# Side-chain replacements in a nanobody against a YjcQ family protein

The target was a YjcQ family protein from Bacillota, possibly a single domain of the full protein.

Target sequence: MAKNDYYTVVYYVLSYLYECLKAGQKPKREILDLSTYPEKISDEYLIYIYKNLTNDKYLDGITFVSLPRLGIDKNLEYFKNYEDAVITPKGIEFLQENSLMRKAYDIVKDFKPW

The binder was a nanobody (VHH), with residues numbered sequentially along the chain rather than by an antibody convention.

Starting sequence: QVQLVETGGGLVQPGGSLRLSCAASGFTFSDYVMGWARQVPGKGLEWVSYITDDGLIFYQDSVKGRFTISRDNAKSTVYLQMNSLKPEDTAVYYCATAEEAPPGEPGSLSWGQGTQVTVSS

Structure prediction before any mutation:
């Protein structure tokens, strides 16, 4: 598995949120928006990942929103409220029971900033 | 009522710098997306940058790496630091405030009177 593979990034996000939950601490936006990730994650891929995590009910607290961009046909679309993100019990179960999460752990443990 | 007042415009040589400021009143500043747009001579109005209430920052491609948006919620003020200015940056710059909307719904914008930036030899 590579650092930017879907399940590697999912492990990074969910394991961080789980640690934040256990410690009673709000998550940091710069970790969740992947701006500190060791490989560049496109905006489109970031949106894809969080749309699936939300749709699969692995996390709550973030919202998908739109802003108009003058002179550009497409609106700016993004997730906000990253510091309100929380892993769900379904997300915890996925993190603990999915076999790909163990493979992702072996990659993420070497670069995680928490 | 919403009021946005831009300052800091002027005449500057190519490669120079300016810092724009926008003082806001009439709304809860810390709850709103703030941003900048510009009216380029002979062209339409175009978006420059947003800074969200939770601190996300977005730039149009042509200014990324040269412009820096910031906000000071205690002063209800948004800034645009413009470095490495080019003649094509010549425009009236407008401060804006915006409300985010769900995808598929209209967002809203309000903006100020503008400040002229001229980049010329």
């Amino acid at each position: 598995m590579a650092k930017n593979d879907y399940y590697t990034v999912v492990y990074y996000v969910l394991s961080y949120l789980y640690e934040c939950l256990k410690a009673g601490q709000k998550p940091k936006r710069e970790i969740l928006d992947l701006s500190t990730y060791p490989e560049k994650i496109s905006d489109e891929y970031l949106i894809y990942i969080y749309k699936n995590l939300t749709n699969d009910k692995y996390l709550d607290g973030i919202t998908f929103v739109s802003l108009p961009r003058l002179g550009i046909d497409k609106n700016l679309e993004y997730f906000k409220n990253y510091e309100d993100a929380v892993i769900t019990p379904k997300g915890i179960e996925f993190l603990q029971e999915n076999s790909l999460m163990r493979k992702a752990y072996d990659i993420v443990k070497d670069f995680k900033p928490w | 009522q919403v009021q946005l007042v831009e300052t800091g415009g002027g005449l500057v040589q190519p490669g120079g710098s300016l810092r724009l400021s926008c003082a806001a009143s009439g709304f809860t500043f810390s709850d709103y997306v703030m941003g900048w747009a510009r009216q380029v001579p002979g062209k339409g109005l175009e978006w420059v940058s947003y800074i969200t209430d939770d601190g996300l920052i977005f730039y149009q491609d042509s200014v990324k790496g040269r412009f820096t948006i910031s906000r000071d919620n205690a002063k209800s003020t948004v800034y645009l630091q413009m470095n490495s200015l080019k003649p094509e940056d010549t425009a009236v710059y407008y401060c804006a405030t915006a409300e985010e909307a769900p995808p598929g719904e209209p967002g809203s914008l309000s903006w100020g009177q503008g400040t002229q930036v001229t980049v010329s030899s």

The target site comprised two strands, Phe64 to Leu67 and Leu76 to Lys80, and the loop between them, which carried Pro68, Arg69, Leu70 and Ile72. Arg29, Asn81 and Tyr82 lay at one side.

All structures and outcomes here were computed predictions, not laboratory measurements. Each candidate was made from the current lead, initially the starting design, and compared with it.

## p.Leu56Gln

Binder Leu56, in CDR2, lay against target Arg29, Tyr78 and Tyr82. With glutamine there, predicted affinity increased, and this candidate became the current lead.

Gln56 kept the Arg29 contact and traded the tyrosine contacts for a hydrogen bond to the backbone of target Phe79. An amide can satisfy an exposed backbone group as leucine cannot, which probably explained the gain.

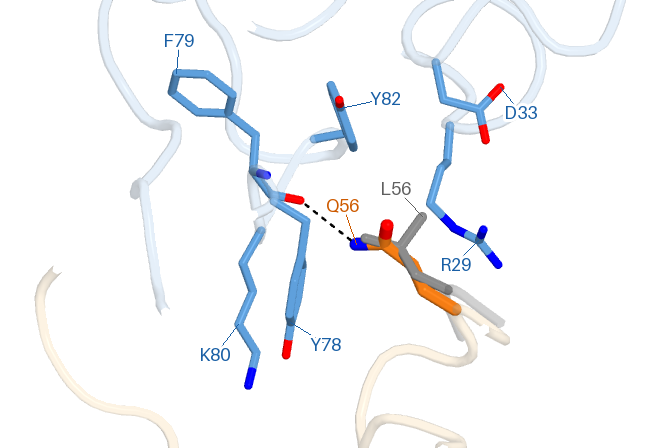
The p.Leu56Gln replacement, with the old side chain gray, the new one orange, and target residues including Arg29, Tyr78, Phe79 and Tyr82 blue. These views use one predicted model apiece and draw its polar contacts as dashes; the text goes by what most predictions agree on, which may be fewer bonds.

## p.Phe58Leu

Phe58 of CDR2 rested on target Leu76 and Tyr78. The leucine candidate ranked far lower.

Leu58 made no lasting contact, and the backbone hydrogen bond between binder Trp47 and target Leu70 also disappeared. Although hydrophobic, leucine apparently lacked the reach and flat face needed to cover this patch.

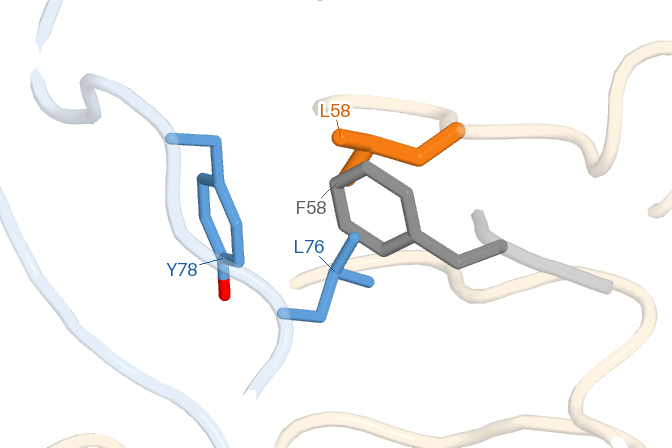
The p.Phe58Leu replacement beside target Leu76 and Tyr78.

## p.Thr52His + p.Phe58Leu + p.Gly107Ala

In CDR2, Thr52 and Phe58 both met target Tyr78, and Phe58 also met Leu76; CDR3 Gly107 grazed target Pro68. Predicted binding was much weaker.

No reliable complex emerged. Since p.Phe58Leu had been costly alone, little could be concluded about its companions.

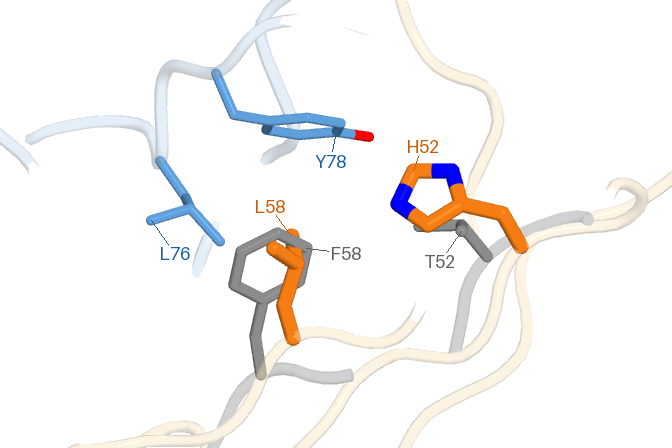
The p.Thr52His and p.Phe58Leu replacements with target Leu76 and Tyr78.

## p.Asp53Arg + p.Pro103Asp + p.Gly107Phe

Asp53 of CDR2 formed a salt bridge with target Lys80. In CDR3, Pro103 sat on target Phe64 and Gly107 skimmed Pro68. The combination was predicted to be strongly deleterious.

The binder's position became uncertain. Arginine may have repelled Lys80, aspartate may have suited an aromatic neighbor poorly, or phenylalanine may have crowded the loop; these effects could not be separated.

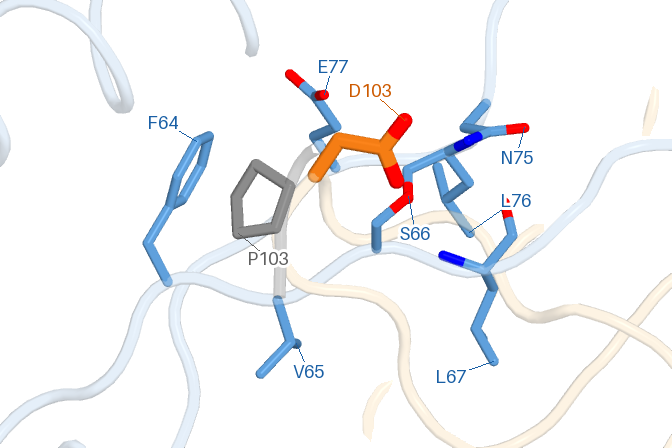
The p.Pro103Asp replacement, with the variant laid onto the earlier design's pose, near target Phe64, Val65 and Glu77.

## p.Pro102Arg + p.Pro103Phe + p.Leu109Gln

Within CDR3, Pro102 brushed target Phe64 and Ser66, Pro103 contacted Phe64, and Leu109 covered Pro68 and Leu70. This candidate ranked lower.

Neither Arg102 nor Phe103 held on to the target. Gln109 touched target Leu70 and hydrogen-bonded to its backbone, but binder Leu45 lost its contact with that residue and Trp47 its hydrogen bond. Binder Ala96 now reached Leu70, while Tyr50 exchanged target Leu67 for Arg69. The interface seemed to have shifted, perhaps through loss of the stiffening prolines or the new polarity beside Leu70.

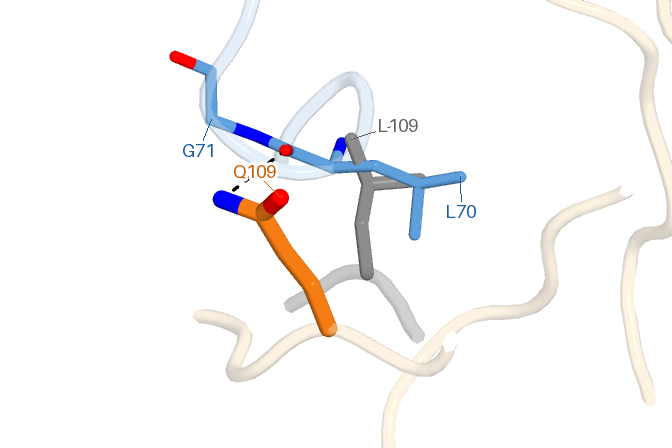
The p.Leu109Gln replacement, with the old binder laid onto the new pose, beside target Leu70 and Gly71.

## p.Val33Ile + p.Tyr50Arg + p.Thr52Lys

Val33 of CDR1 touched target Leu67. In CDR2, Tyr50 lay on target Leu67 and Leu76 and hydrogen-bonded to the Pro68 backbone, while Thr52 met Tyr78. Predicted affinity decreased sharply.

The binder could not be placed with confidence. Long cationic side chains were plausibly a poor match for this largely nonpolar surface, though no replacement was tested alone.

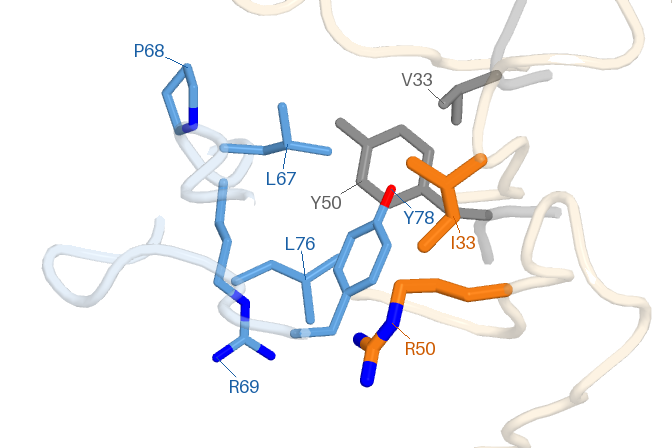
The p.Val33Ile and p.Tyr50Arg replacements facing target Leu67, Pro68 and Leu76.

## p.Pro103Leu

Here only CDR3 Pro103, the neighbor of target Phe64, was replaced. Leucine was expected to hurt binding.

Leu103 nevertheless reached target Phe64, Val65 and Glu77, and binder Glu105 gained a hydrogen bond through its backbone to target Ser66. The contacts did not explain the decline; proline may have mattered more for shaping the loop.

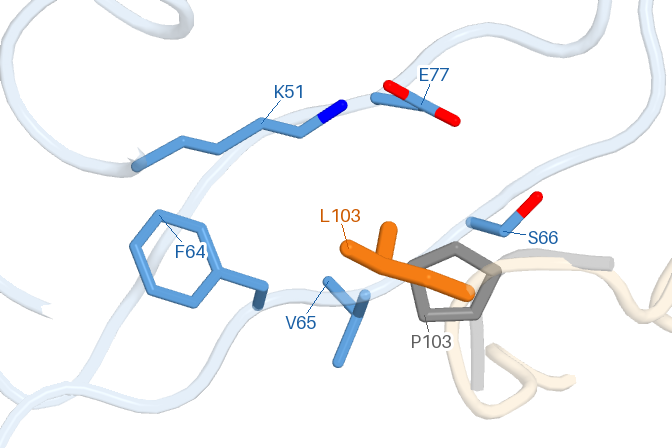
The p.Pro103Leu replacement near target Phe64, Val65, Ser66 and Glu77.

## p.Phe58Val + p.Pro103Trp + p.Leu109Val

CDR2 Phe58 covered target Leu76 and Tyr78, while CDR3 Pro103 met Phe64 and Leu109 met Pro68 and Leu70. The candidate ranked far below the current lead.

It had no dependable binding mode. Losing the ring at 58 and the proline at 103, each unfavorable in earlier single replacements, probably contributed.

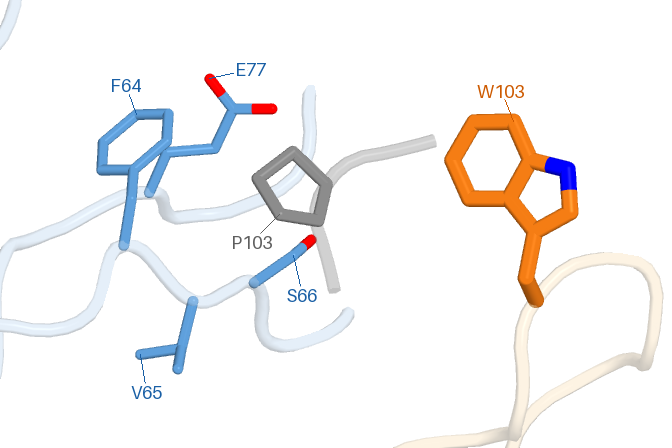
The p.Pro103Trp replacement, with the variant laid onto the earlier design's pose, near target Phe64, Val65 and Glu77.

## p.Phe58Ile + p.Glu100Phe + p.Pro102Phe

Glu100 of CDR3 lay along target Val65, Leu67, Tyr78 and Lys80, hydrogen-bonding to the tyrosine and forming a salt bridge with the lysine. Binder Phe58 rested on target Leu76 and Tyr78, and Pro102 lightly touched Phe64 and Ser66. Together, the replacements were expected to hurt considerably.

The arrangement of the complex was unresolved. Removing the ring at 58 was again a suspect, as was the added bulk in CDR3.

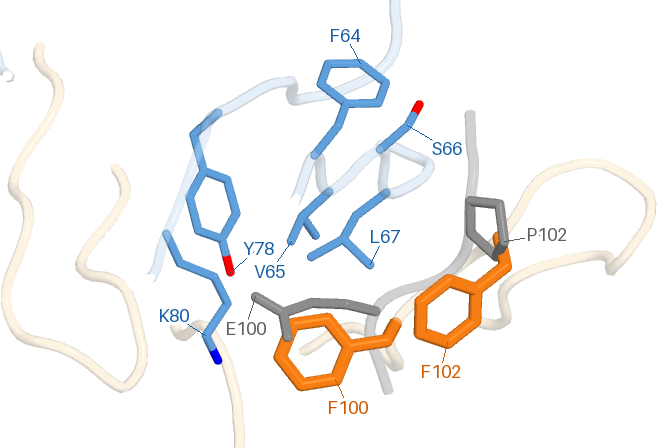
The p.Glu100Phe and p.Pro102Phe replacements alongside target Phe64 to Leu67, Tyr78 and Lys80.

## p.Asp54Trp + p.Phe58Tyr + p.Pro103Ile

Asp54 of CDR2 made only glancing contact with target Arg29, Lys80 and Asn81. Binder Phe58 lay on target Leu76 and Tyr78, and Pro103 on Phe64. Predicted binding weakened greatly.

Tyr58 preserved the ring's contacts, and Ile103 behaved much as leucine had. Trp54 spread over target Arg29, Tyr78, Lys80 and Tyr82, but binder Asp53 lost its salt bridge, Gly55 its hydrogen bond to Arg29, and Gln56 its bond to Phe79. The bulky indole may have displaced this polar network, adding to any cost at 103.

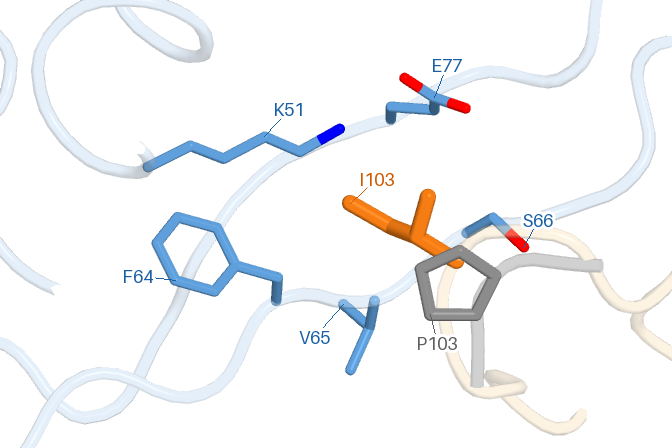
The p.Pro103Ile replacement near target Phe64, Val65 and Glu77.

## p.Asp54Tyr

CDR2 Asp54, at the fringe of target Arg29, Lys80 and Asn81, was next replaced alone. Predicted affinity decreased.

Tyr54 leaned on target Lys80 and hydrogen-bonded through its backbone to Arg29, but the salt bridge from binder Asp53 to Lys80 was lost. A small acid probably suited this basic corner better than a large ring.

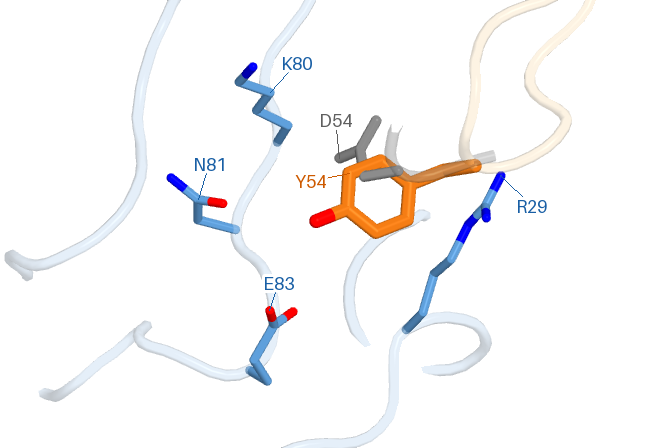
The p.Asp54Tyr replacement among target Arg29, Lys80 and Asn81.

## p.Val33Ala + p.Tyr50Ser + p.Asp53Ser

CDR1 Val33 and CDR2 Tyr50 shared target Leu67, with Tyr50 also engaging Leu76 and the Pro68 backbone; binder Asp53 paired with target Lys80. The smaller side chains were predicted to be deleterious.

Ala33 still touched Leu67, Ser50 hardly did, and Ser53 offered Lys80 a neutral hydrogen bond. Binder Ala37 and Ala96 reached target Leu70 and Ala98 reached Pro68, while Leu45 left Leu70 and Glu100 left Leu67. This repacking apparently failed to offset the lost ring and charge.

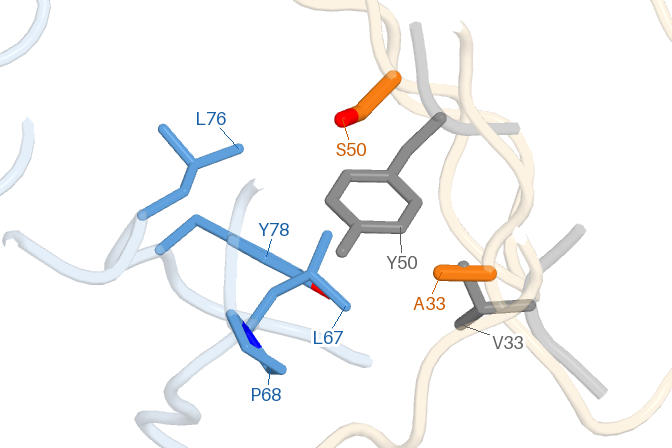
The p.Val33Ala and p.Tyr50Ser replacements opposite target Leu67, Pro68 and Leu76.

## p.Ala101Val

Ala101 of CDR3 formed a backbone-to-backbone hydrogen bond with target Ser66. Valine was predicted to be neutral, and the current lead was retained.

Val101 kept the bond and also nestled against Ser66. The useful interaction seemed to belong to the main chain.

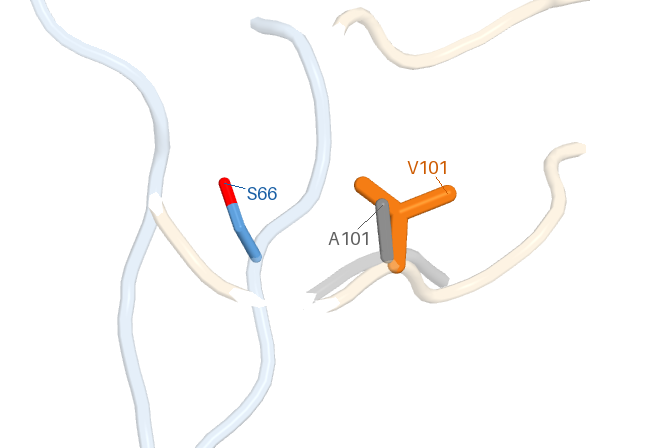
The p.Ala101Val replacement beside target Ser66.

## p.Glu100Ser

CDR3 Glu100 spanned target Val65, Leu67, Tyr78 and Lys80, with polar bonds to the last two. With serine, predicted binding was far weaker.

Ser100 only skimmed target Val65, Ser66 and Leu67. Binder Trp47 lost its packing with target Leu70, Tyr50 its contact with Leu67, and Gly55 its bond to Arg29. A short hydroxyl side chain apparently supplied neither nonpolar contact nor a polar partnership.

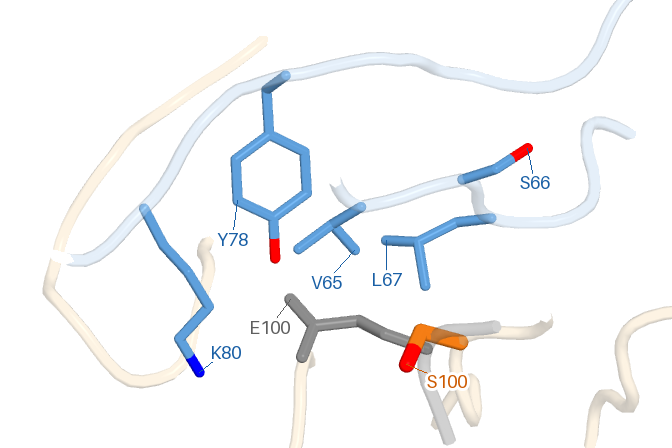
The p.Glu100Ser replacement facing target Val65, Leu67, Tyr78 and Lys80.

## p.Asp54Arg + p.Pro103Leu + p.Leu109Ile

CDR2 Asp54 bordered target Arg29, Lys80 and Asn81; in CDR3, Pro103 touched Phe64, and Leu109 touched Pro68 and Leu70. This candidate ranked much lower.

Arg54 hydrogen-bonded to target Asn81 and the Lys80 backbone, Leu103 made broad contact around Phe64, and Ile109 kept leucine's partners. Binder Gln56 reached target Tyr78, but Gly55 lost its bond to Arg29. Positive charge beside Arg29 and Lys80 may have compounded the cost already seen for p.Pro103Leu.

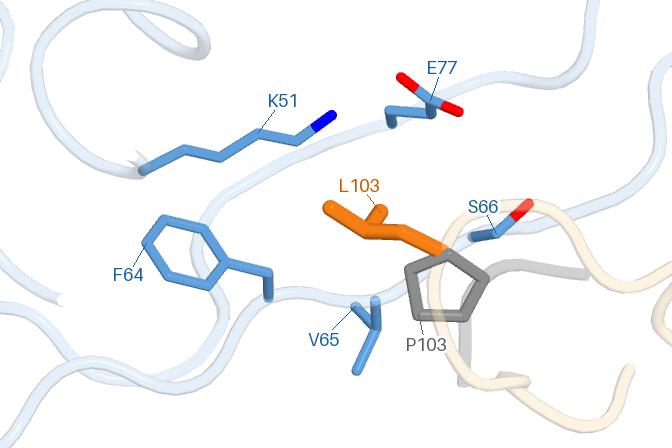
The p.Pro103Leu replacement with target Lys51, Phe64, Val65, Ser66 and Glu77.

## p.Glu100Asp

Binder Glu100 reached past target Val65 and Leu67 to bond with Tyr78 and Lys80. Shortening it by a methylene caused a large decrease in predicted affinity.

Asp100 touched only Val65. Its carboxylate presumably fell short of the polar partners and was stranded beside a nonpolar surface.

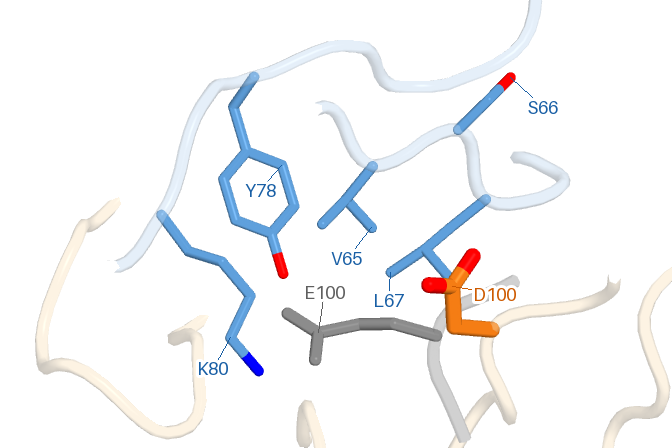
The p.Glu100Asp replacement near target Val65, Leu67, Tyr78 and Lys80.

## p.Glu100Arg

The same CDR3 glutamate, the salt-bridge partner of target Lys80, was exchanged for arginine. This was predicted to be highly deleterious.

Arg100 placed its positive charge near Lys80. Binder Ala101 lost its hydrogen bond to target Ser66, Gly55 its bond to Arg29, and Trp47 its packing with Leu70. Repulsion probably unsettled the wider interface.

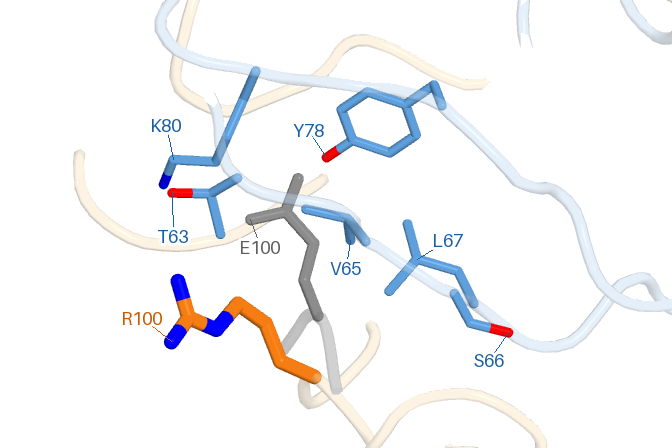
The p.Glu100Arg replacement with target Val65, Ser66, Tyr78 and Lys80.

## p.Ala101Ser

CDR3 Ala101 met target Ser66 backbone to backbone. The serine candidate ranked about level with the current lead and was not carried forward.

The hydrogen bond persisted, again suggesting that the choice among small side chains mattered little here.

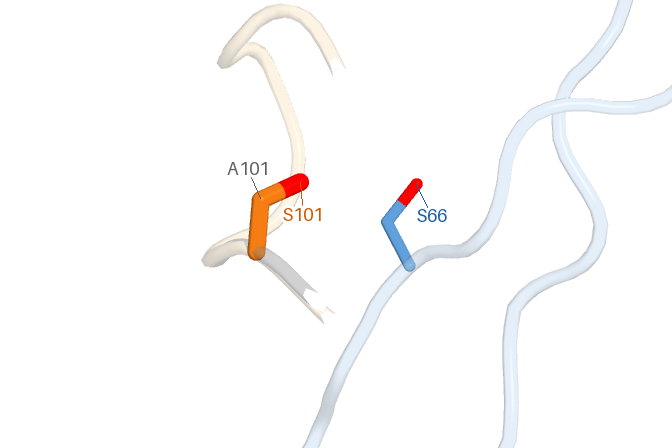
The p.Ala101Ser replacement next to target Ser66.

## p.Glu100Ala + p.Gly107Asn + p.Leu109Ile

In CDR3, Glu100 engaged target Val65, Leu67, Tyr78 and Lys80, Gly107 grazed Pro68, and Leu109 lay on Pro68 and Leu70. Predicted binding was stronger, and the candidate became the current lead.

Ala100 gave up the polar bonds but retained Val65 and Leu67. Asn107 hydrogen-bonded to the backbone of target Ser66 and rested on Pro68, while Ile109 kept only Pro68. Binder Gln56 added contacts with target Tyr78 and Tyr82.

The Glu100 salt bridge was therefore dispensable in this setting. Unlike serine, aspartate or arginine, alanine may have fitted because it left no unsatisfied polar group near Val65 and Leu67, or Asn107 may have compensated for the loss. No single replacement could be credited.

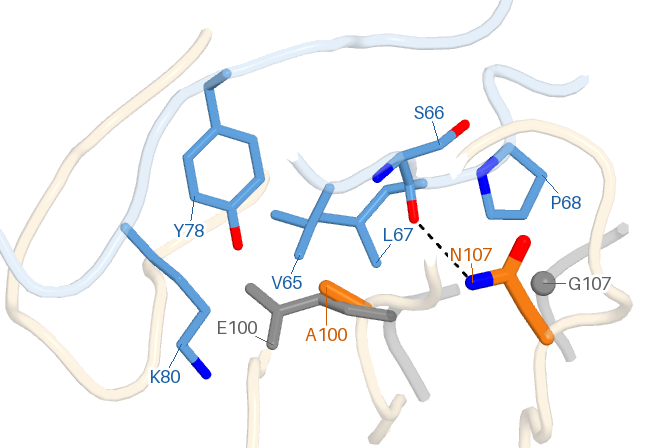
The p.Glu100Ala and p.Gly107Asn replacements along target Val65 to Pro68, with Tyr78 and Lys80.

## The resulting complex

The best design overall carried p.Leu56Gln + p.Glu100Ala + p.Gly107Asn + p.Leu109Ile. It ranked far higher than the starting design, and its interface was predicted with confidence.

Final sequence: QVQLVETGGGLVQPGGSLRLSCAASGFTFSDYVMGWARQVPGKGLEWVSYITDDGQIFYQDSVKGRFTISRDNAKSTVYLQMNSLKPEDTAVYYCATAEAAPPGEPNSISWGQGTQVTVSS

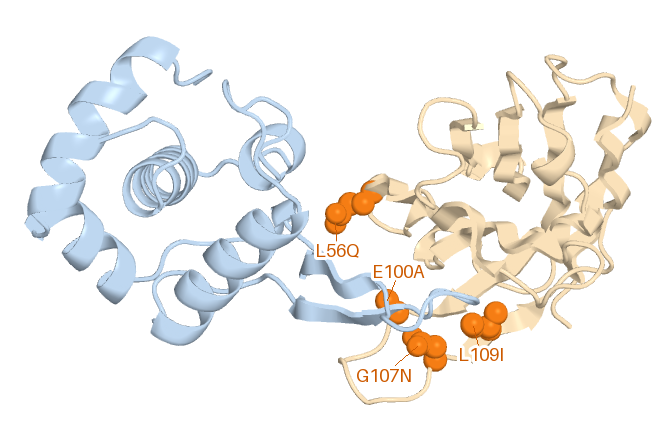
The whole final complex, with the target pale blue, the binder pale orange, and side chains that differ from the start as orange spheres.

## What the target wanted from a binder

The predictions favored nonpolar cover for the target's strands and loop. Binder Leu45, Trp47 and Trp111 surrounded target Leu70, although they were never varied. Binder Val33 and Tyr50 covered target Leu67, and Phe58 covered Leu76 and Tyr78. The case for an aromatic ring was clearest at 58; Tyr50 was replaced only in combinations.

Around target Arg29 and Lys80, the predictions favored a compact polar CDR2, with acids at binder positions 53 and 54 and glutamine at 56 to reach the target backbone. Candidates with large rings or positive charge at 54, or arginine at 53, ranked lower.

In CDR3, they favored proline at 103 and a backbone bond from 101 to target Ser66, which alanine, valine and serine all supported. Position 100 took either glutamate, long enough to reach target Tyr78 and Lys80, or alanine accompanied by Asn107 and Ile109. Serine, aspartate and arginine were to be avoided there. Extra contact alone was a poor guide, since larger side chains often touched more of the target while predicted binding weakened.